The target is a bacterial polymerase nucleotidyl transferase domain-containing protein.

Target sequence: MDQKKLVDLKDIVNRFVVELGKKGIQPERILLYGSHASGIADEWSDIDLVVISKDFEKIPSLERLTLLSRAAWPVQASIEALGYTPQEITERGKDSIIWEEIQKNYKVLYKAA

Starting minibinder sequence: MKKLKRKVRRAKRKAKRAERRAKKRSPKYRKKVRKAMKTLRKLLRKLKKAKGNFEKQFELANLIAQFVKQNIL

A model of the two together, with the target as the first chain:
């Protein structure tokens, strides 16, 4: 991934963090995975993100997706985000097909200070 | 329309494949996938009931695809 593309993605994610905050979600980390992380993305590729936050603990999994989709809307980028708590990430391990894929080739685009 | 139907059909196929693979995984993971499959079936029923409402069909089809990715794969 070239340096300009990485800067653009970090800008998009920073704007997404602002929108998530408005909806009560403060991310601990946001991971990039998929075609953008592996360097094979084209202009039509979705920006695949994993949002990790303790704030998801009291939010059912389906409601998380609605919240993430609505937070992504004002960013005006093709964001497709999944939401997990830190504990859920620790527990998934090898059993999850998507988590196994994420661990092979991900980048941390945001980490709380 | 045709693109939304294909997206949903693809998500259903991936979910079915993952459900089969879950039988070879930990009992805890198998239980999570089984529970998620129940939710998926409810979402598919909602999509059927949204016939004639393109905006709702669009939202549900995308939600189904992401739900499968988050909770079944």
């Amino acid at each position: 991934m070239d340096q300009k593309k990485l800067v653009d993605l970090k800008d998009i994610v920073n704007r997404f963090v602002v929108e998530l905050g408005k909806k009560g979600i403060q991310p601990e980390r946001i991971l990039l995975y998929g075609s953008h992380a592996s360097g094979i993305a084209d202009e039509w590729s979705d920006i695949d993100l994993v949002v990790i936050s303790k704030d998801f603990e009291k939010i059912p999994s389906l409601e998380r997706l609605t919240l993430l989709s609505r937070a992504a809307w004002p960013v005006q980028a093709s964001i497709e985000a999944l939401g997990y708590t830190p504990q859920e990430i620790t527990e998934r391990g090898k059993d999850s097909i998507i988590w196994e894929e994420i661990q092979k080739n991900y980048k941390v685009l945001y980490k709380a200070a | 329309m045709k693109k939304l139907k294909r997206k949903v059909r693809r998500a259903k196929r991936k979910a079915k494949r993952a459900e089969r693979r879950a039988k070879k995984r930990s009992p805890k993971y198998r239980k999570k996938v089984r529970k998620a499959m129940k939710t998926l079936r409810k979402l598919l029923r909602k999509l059927k009931k949204a016939k004639g409402n393109f905006e709702k069909q669009f939202e549900l089809a995308n939600l189904i695809a992401q739900f499968v990715k988050q909770n079944i794969l």

All structures and binding outcomes described here are computed, not measured.

The swap Q66→Y, in the binder's third helix, is likely to be highly detrimental to binding relative to the starting design. The glutamine lies against target L65 and E80 and hydrogen-bonds to the backbone of target A81. With tyrosine, the binder cannot be placed reliably. The ring may be too bulky for a site that suits a slender polar side chain.

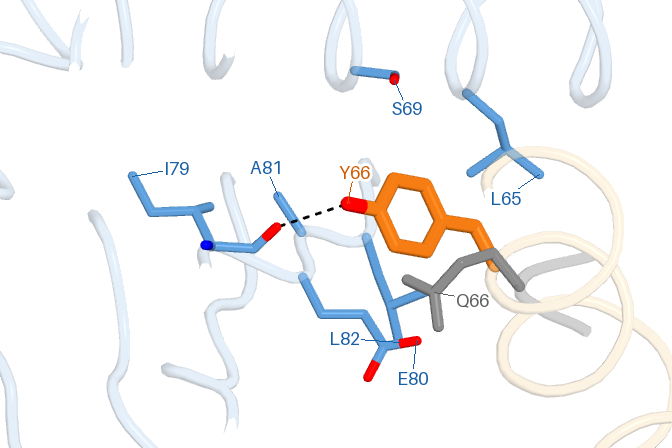
Q66→Y near target L65, E80 and A81, with the old side chain in gray, the new one in orange and target residues in blue. Dashes in these pictures mark polar contacts in a single prediction; the discussion ignores those that don't recur across predictions.

Consider next F67→Y, Q70→H and L73→A together. They are predicted to hurt binding. Originally, F67 rests on target L62 and L65, Q70 hydrogen-bonds to target S61, G83 and Y84, and L73 meets target I97 and I98. The altered binder has no dependable placement, and the loss cannot be assigned to any one swap.

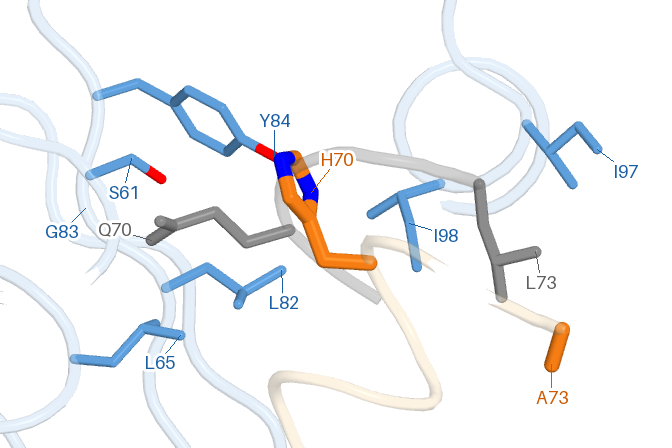
Q70→H and L73→A with target S61, G83, Y84, I97 and I98.

Carrying F54→E in its third helix, the binder forms a predicted interaction that roughly matches that of the starting design, still the best so far. The phenylalanine has no steady contact, and the glutamate only grazes target W73. The binder shifts, gaining contacts with target W44, D46 and W73 while giving up those with D95, a trade that appears to balance.

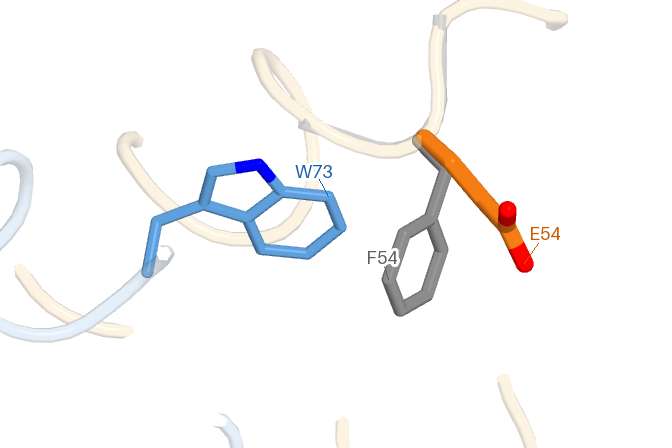
F54→E near target W73, with the old binder laid onto the new pose.

The thing to know about Q70→D is that it leaves the predicted interaction about the same. The shorter aspartate still hydrogen-bonds to target S61 and Y84, but no longer engages G83 or L65. The binder again shifts, with its K2 and K3 reaching target W44 as the contacts with target D95 disappear. The swap is not kept.

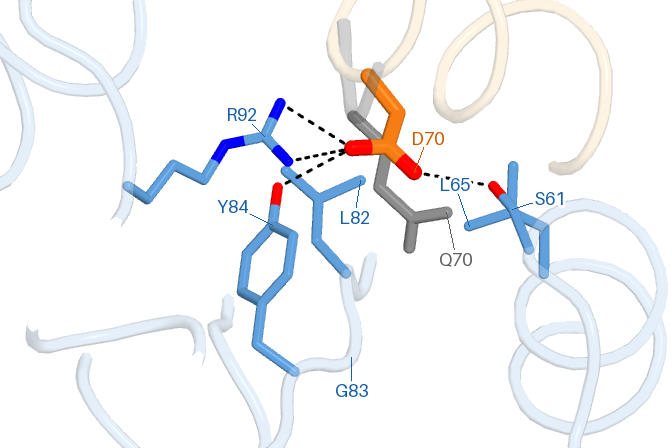
Q70→D with target S61, L65, G83, Y84 and R92.

L73→M, at the binder's C-terminus, is likely detrimental to binding compared with the best design so far. Leucine forms backbone hydrogen bonds with target I97 and I98 and lies against I98. Methionine touches both isoleucines, but its backbone bonds go to target S96 and I97. Branched leucine may seat the terminus better, although the contacts alone do not clearly explain the loss.

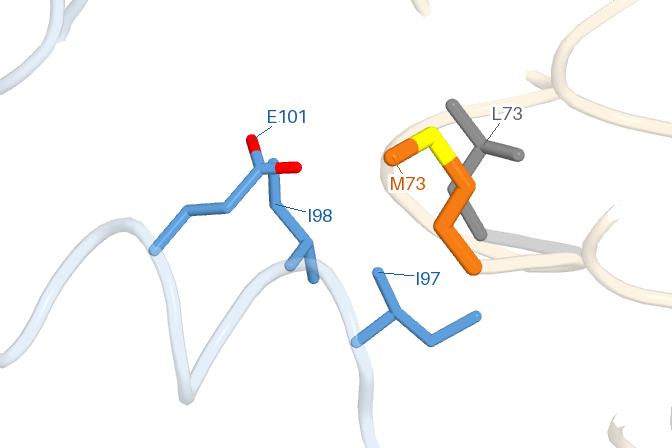
L73→M with target I97, I98 and E101.

Now take R25→G, R34→E and N71→E. Together they make no appreciable difference to predicted binding and are not kept. Glycine in the binder's first loop nearly loses contact with target D95, and position 34 in the second helix has no steady partner either way. E71 touches target S61 without the asparagine's hydrogen bond, suggesting that this bond is dispensable.

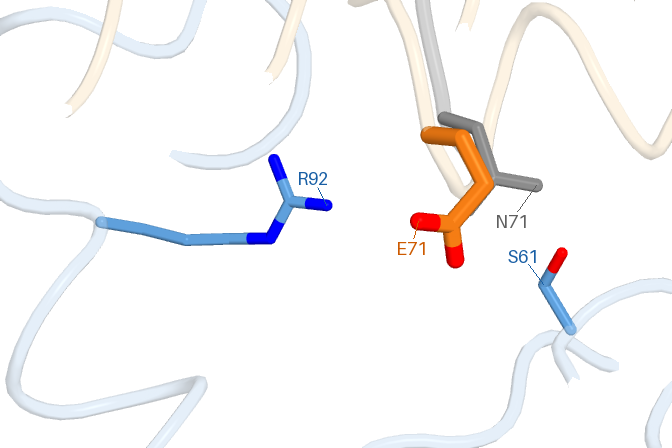
N71→E near target S61 and R92.

With K28→I, L43→W and F67→Y, the binder's modelled interaction is weaker than that of the best design so far. Position 28 loses a faint contact with target E91. W43 still meets target L62, and Y67 still meets L62 and L65, but the binder shifts toward target W44, losing its hydrogen bonds to D95 and the contact between its L63 and target L62. Larger side chains may fit this leucine patch poorly, though no swap is isolated.

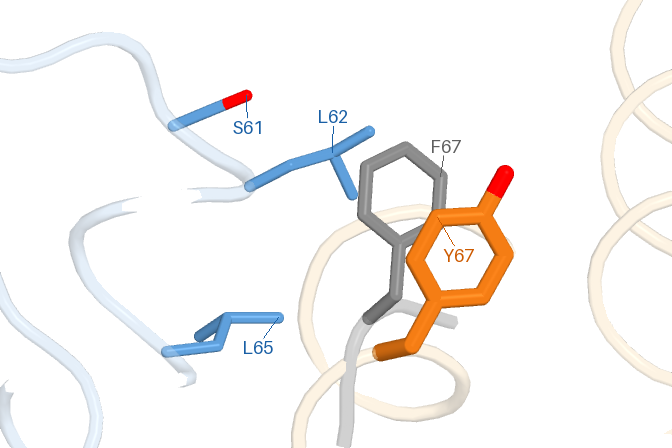
F67→Y with target S61, L62 and L65.

The main point about A18→K, S26→T and N71→H is that together they weaken the predicted interaction. K18, in the first helix, only brushes target D95 and I97. T26 loses the serine's hydrogen bond to target D95, and H71 touches target S61 without bonding to it. Binder Q70 also loses its hold on target S61 and L65. A new salt bridge from binder K7 to target D46 apparently does not compensate.

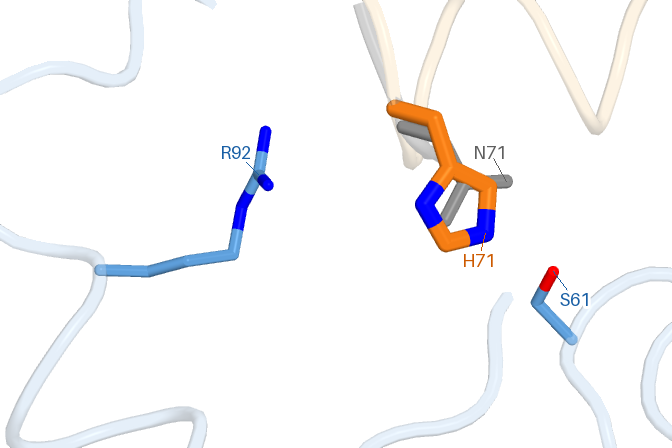
N71→H near target S61 and R92.

A18→G, R25→N and K28→N are likely neutral for binding relative to the best design so far. Position 18 still skims target I97, while position 28 loses its marginal contact with target E91. N25 gains a hydrogen bond to the backbone of target D95 as binder S26 loses its bond to that residue, so one may stand in for the other. The swaps are not retained.

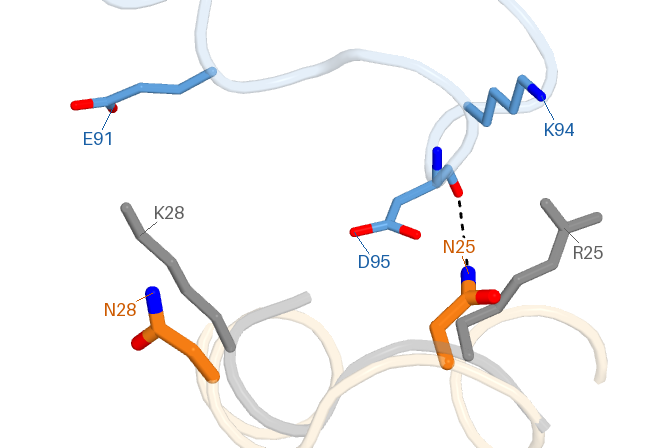
R25→N and K28→N near target E91, K94 and D95.

Consider L73→Q. It is predicted to hurt binding. Glutamine hardly reaches target I97 and loses the leucine's backbone bonds and its contact with target I98. The binder's hydrogen bonds to target D95 also go, as does the contact of its F67 with target L62. A polar side chain probably suits these isoleucines poorly, and the methionine result suggests that shape matters too.

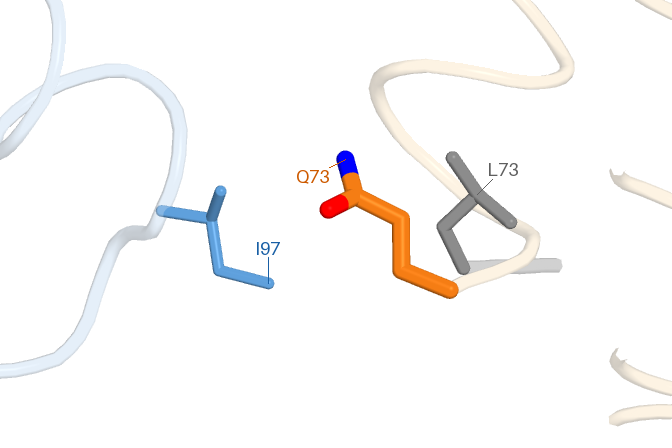
L73→Q near target I97, with the old binder laid onto the new pose.

Carrying K3→H, F54→E and Q70→D, the binder forms a predicted interaction stronger than that of the best design so far. In the first helix, where K3 has no steady partner, H3 lies against target W44 and S78 and hydrogen-bonds to W44, D46 and S78. E54 settles on target W73. D70 bonds to target S61 and Y84, touches L82 and forms a salt bridge with R92.

The binder shifts away from target D95, while its R6, K7 and E55 engage target W44, D46 and W73, respectively. F54→E and Q70→D are each neutral alone, so the gain may come from the histidine or from the combination. All three swaps are carried forward.

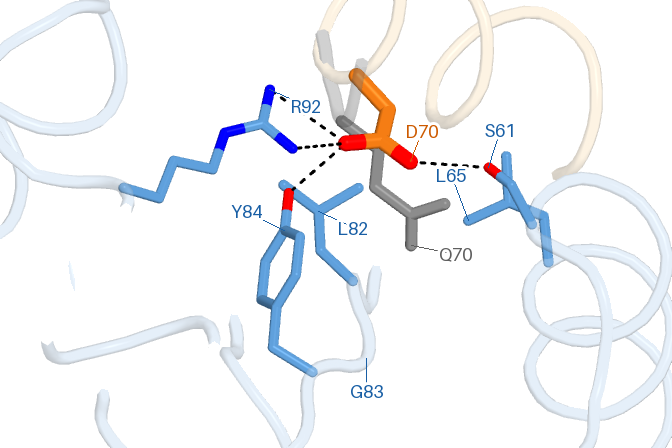
Q70→D with target S61, L82, Y84 and R92.

The thing to know about N62→T, in the third helix, is that it greatly strengthens the predicted interaction. Asparagine hydrogen-bonds to the backbone of target I79, whereas threonine rests against target S69. Binder H3 also loses its hydrogen bonds, so the gain is not a matter of added bonding. The compact, branched threonine may let the helix sit more snugly. This becomes the best design so far.

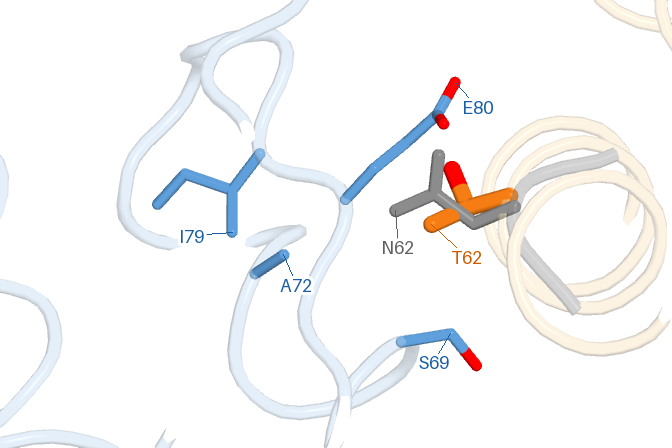
N62→T with target S69, A72, I79 and E80.

E55→K is likely neutral for binding relative to this threonine-bearing design, and is not kept. Both side chains lie against target W73 from the binder's third helix. Since reversing the charge has little effect, the contact probably relies on the side chain's hydrocarbon portion.

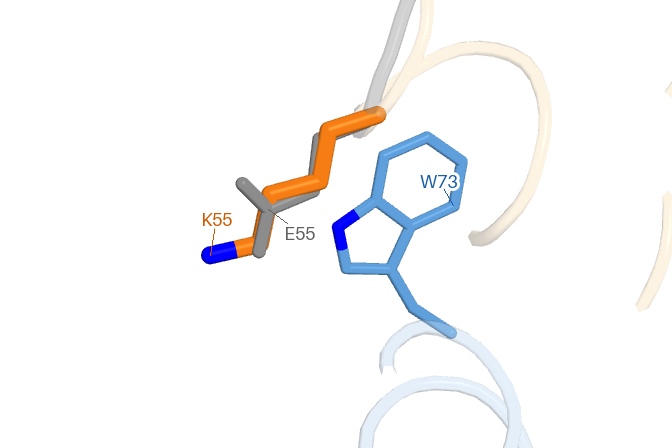
E55→K beside target W73.

Turn to R41→E, K49→A and N71→K. Predicted binding is essentially unchanged, and the swaps are set aside. Positions 41 and 49, in the second helix, have no steady target contact before or after. K71 hydrogen-bonds to target S61, which the asparagine only grazes in this pose, while binder D70 loses contact with target L82.

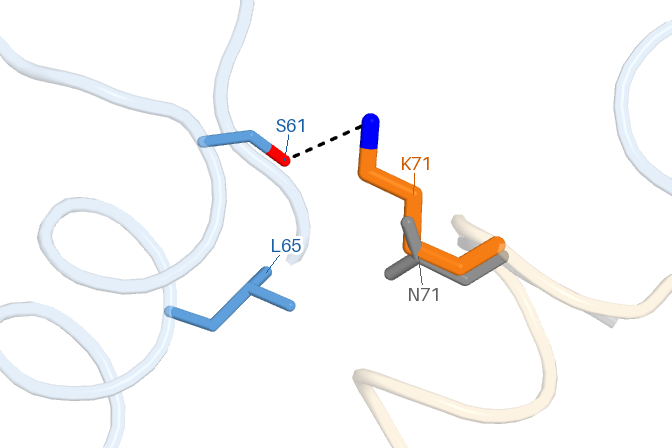
N71→K near target S61 and L65.

With K7→P, E55→L and F58→A, the binder's modelled interaction is far weaker than that of the best design so far, and its placement is uncertain. K7 normally forms salt bridges with target D46 and E80 and a hydrogen bond with S78. E55 rests on target W73, and F58 covers target A72 and W73. Proline removes the charge and may disrupt the first helix, while alanine removes an aromatic surface, but their shares cannot be separated.

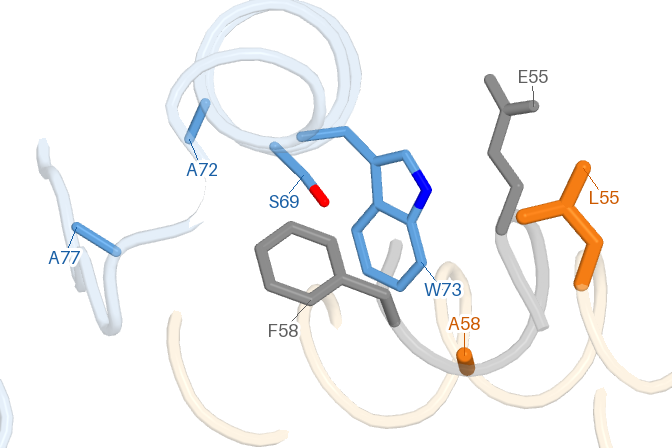
F58→A and E55→L with target S69, A72, W73 and A77.

The point about N71→K on its own is that it leaves the predicted interaction much as it is. The lysine again gains a hydrogen bond to target S61 while binder D70 loses target L82. That exchange therefore follows from this swap, and brings no net benefit.

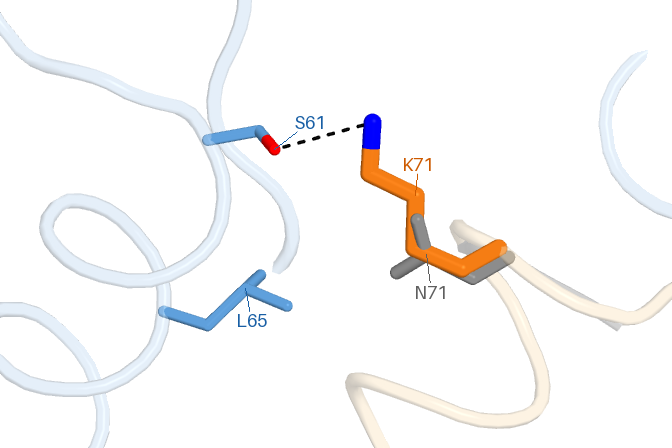
N71→K, as a single swap, near target S61 and L65.

K31→R is likely neutral for binding compared with the best design so far. This second-helix position keeps its positive charge, and neither side chain has a steady target contact. The lysine stays.

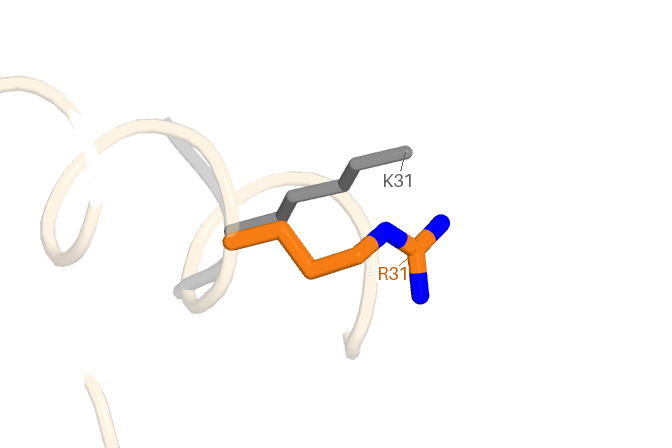
K31→R, with no target residue close enough to be drawn.

Consider K51→E, in the loop before the third helix. It does not appreciably change predicted binding and is not kept. Neither residue engages the target steadily, which probably explains why the charge reversal is tolerated. Binder D70 gains a hydrogen bond to target S61 without evident benefit.

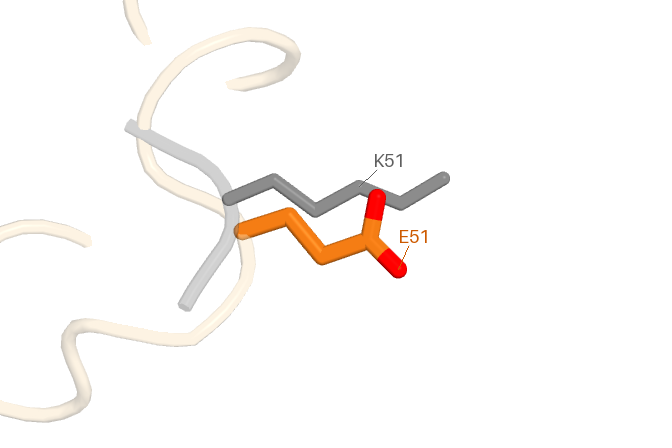
K51→E, with no target residue near enough to be shown.

Carrying E55→A, A65→V and D70→E, the binder forms a predicted interaction far weaker than that of the best design so far. A55 still touches target W73, and V65, like the alanine, meets target E80. E70 hydrogen-bonds to target S61 and Y84 but lacks the aspartate's salt bridge with R92 and its close fit against L82 and Y84. That loss, crowding by valine or a smaller contact with W73 could each contribute.

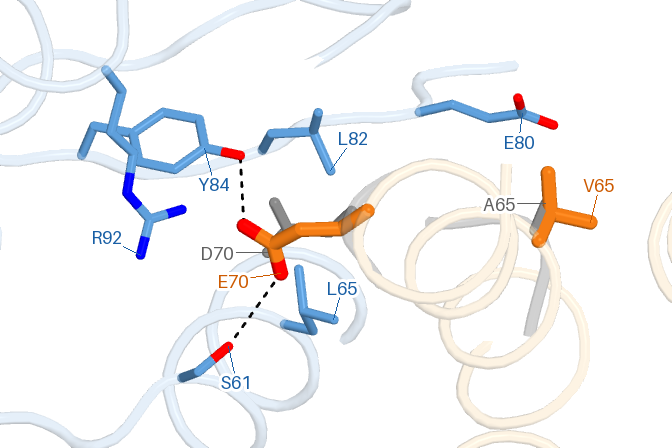
D70→E and A65→V with target S61, E80, L82, Y84 and R92.

The best design overall carries K3→H, F54→E, N62→T and Q70→D. It is predicted to bind far better than the starting design, and its interface is modelled with confidence.

Final sequence: MKHLKRKVRRAKRKAKRAERRAKKRSPKYRKKVRKAMKTLRKLLRKLKKAKGNEEKQFELATLIAQFVKDNIL

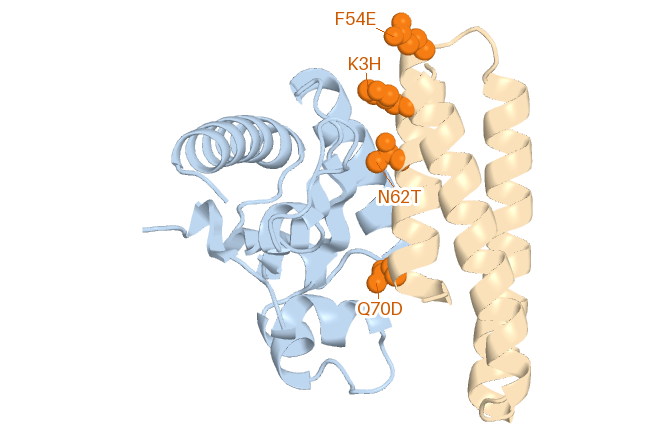
The final complex, with the target in pale blue, the binder in pale orange and side chains that differ from the start as orange spheres.

The predictions favor an interface carried mainly by the binder's third helix. Compact threonine at binder position 62, against target S69, gives the clearest single gain, and glutamine at 66 suits the backbone around target L65 and A81. Hydrophobic binder residues cover the nonpolar patches: F58 at target A72 and W73, L63 and F67 at the target's L62/L65 patch, and L73 at target I98. Complementary charges surround them, with binder K7 facing target D46 and E80, K69 facing D48 and E80, E59 facing R70, D70 facing R92 and R25 facing D95. Binder H3 and R6 lie against target W44, and E54 and E55 against W73. Many of these preferences rest on modelled contacts or grouped swaps alone.

The predictions disfavor tyrosine at binder position 66 and methionine or glutamine at 73. Proline at 7, alanine at 58, valine at 65, tyrosine at 67 and glutamate at 70 also warrant caution, although each appears only alongside other swaps. Positions 31, 41, 49, 51, 55 and 71 tolerate lysine, arginine or other replacements in the particular cases K31→R, R41→E with K49→A, K51→E, E55→K and N71→K, none of which improves predicted binding. Overall, the predictions favor a close-fitting helix with matched charges over extra hydrogen bonds at its edges.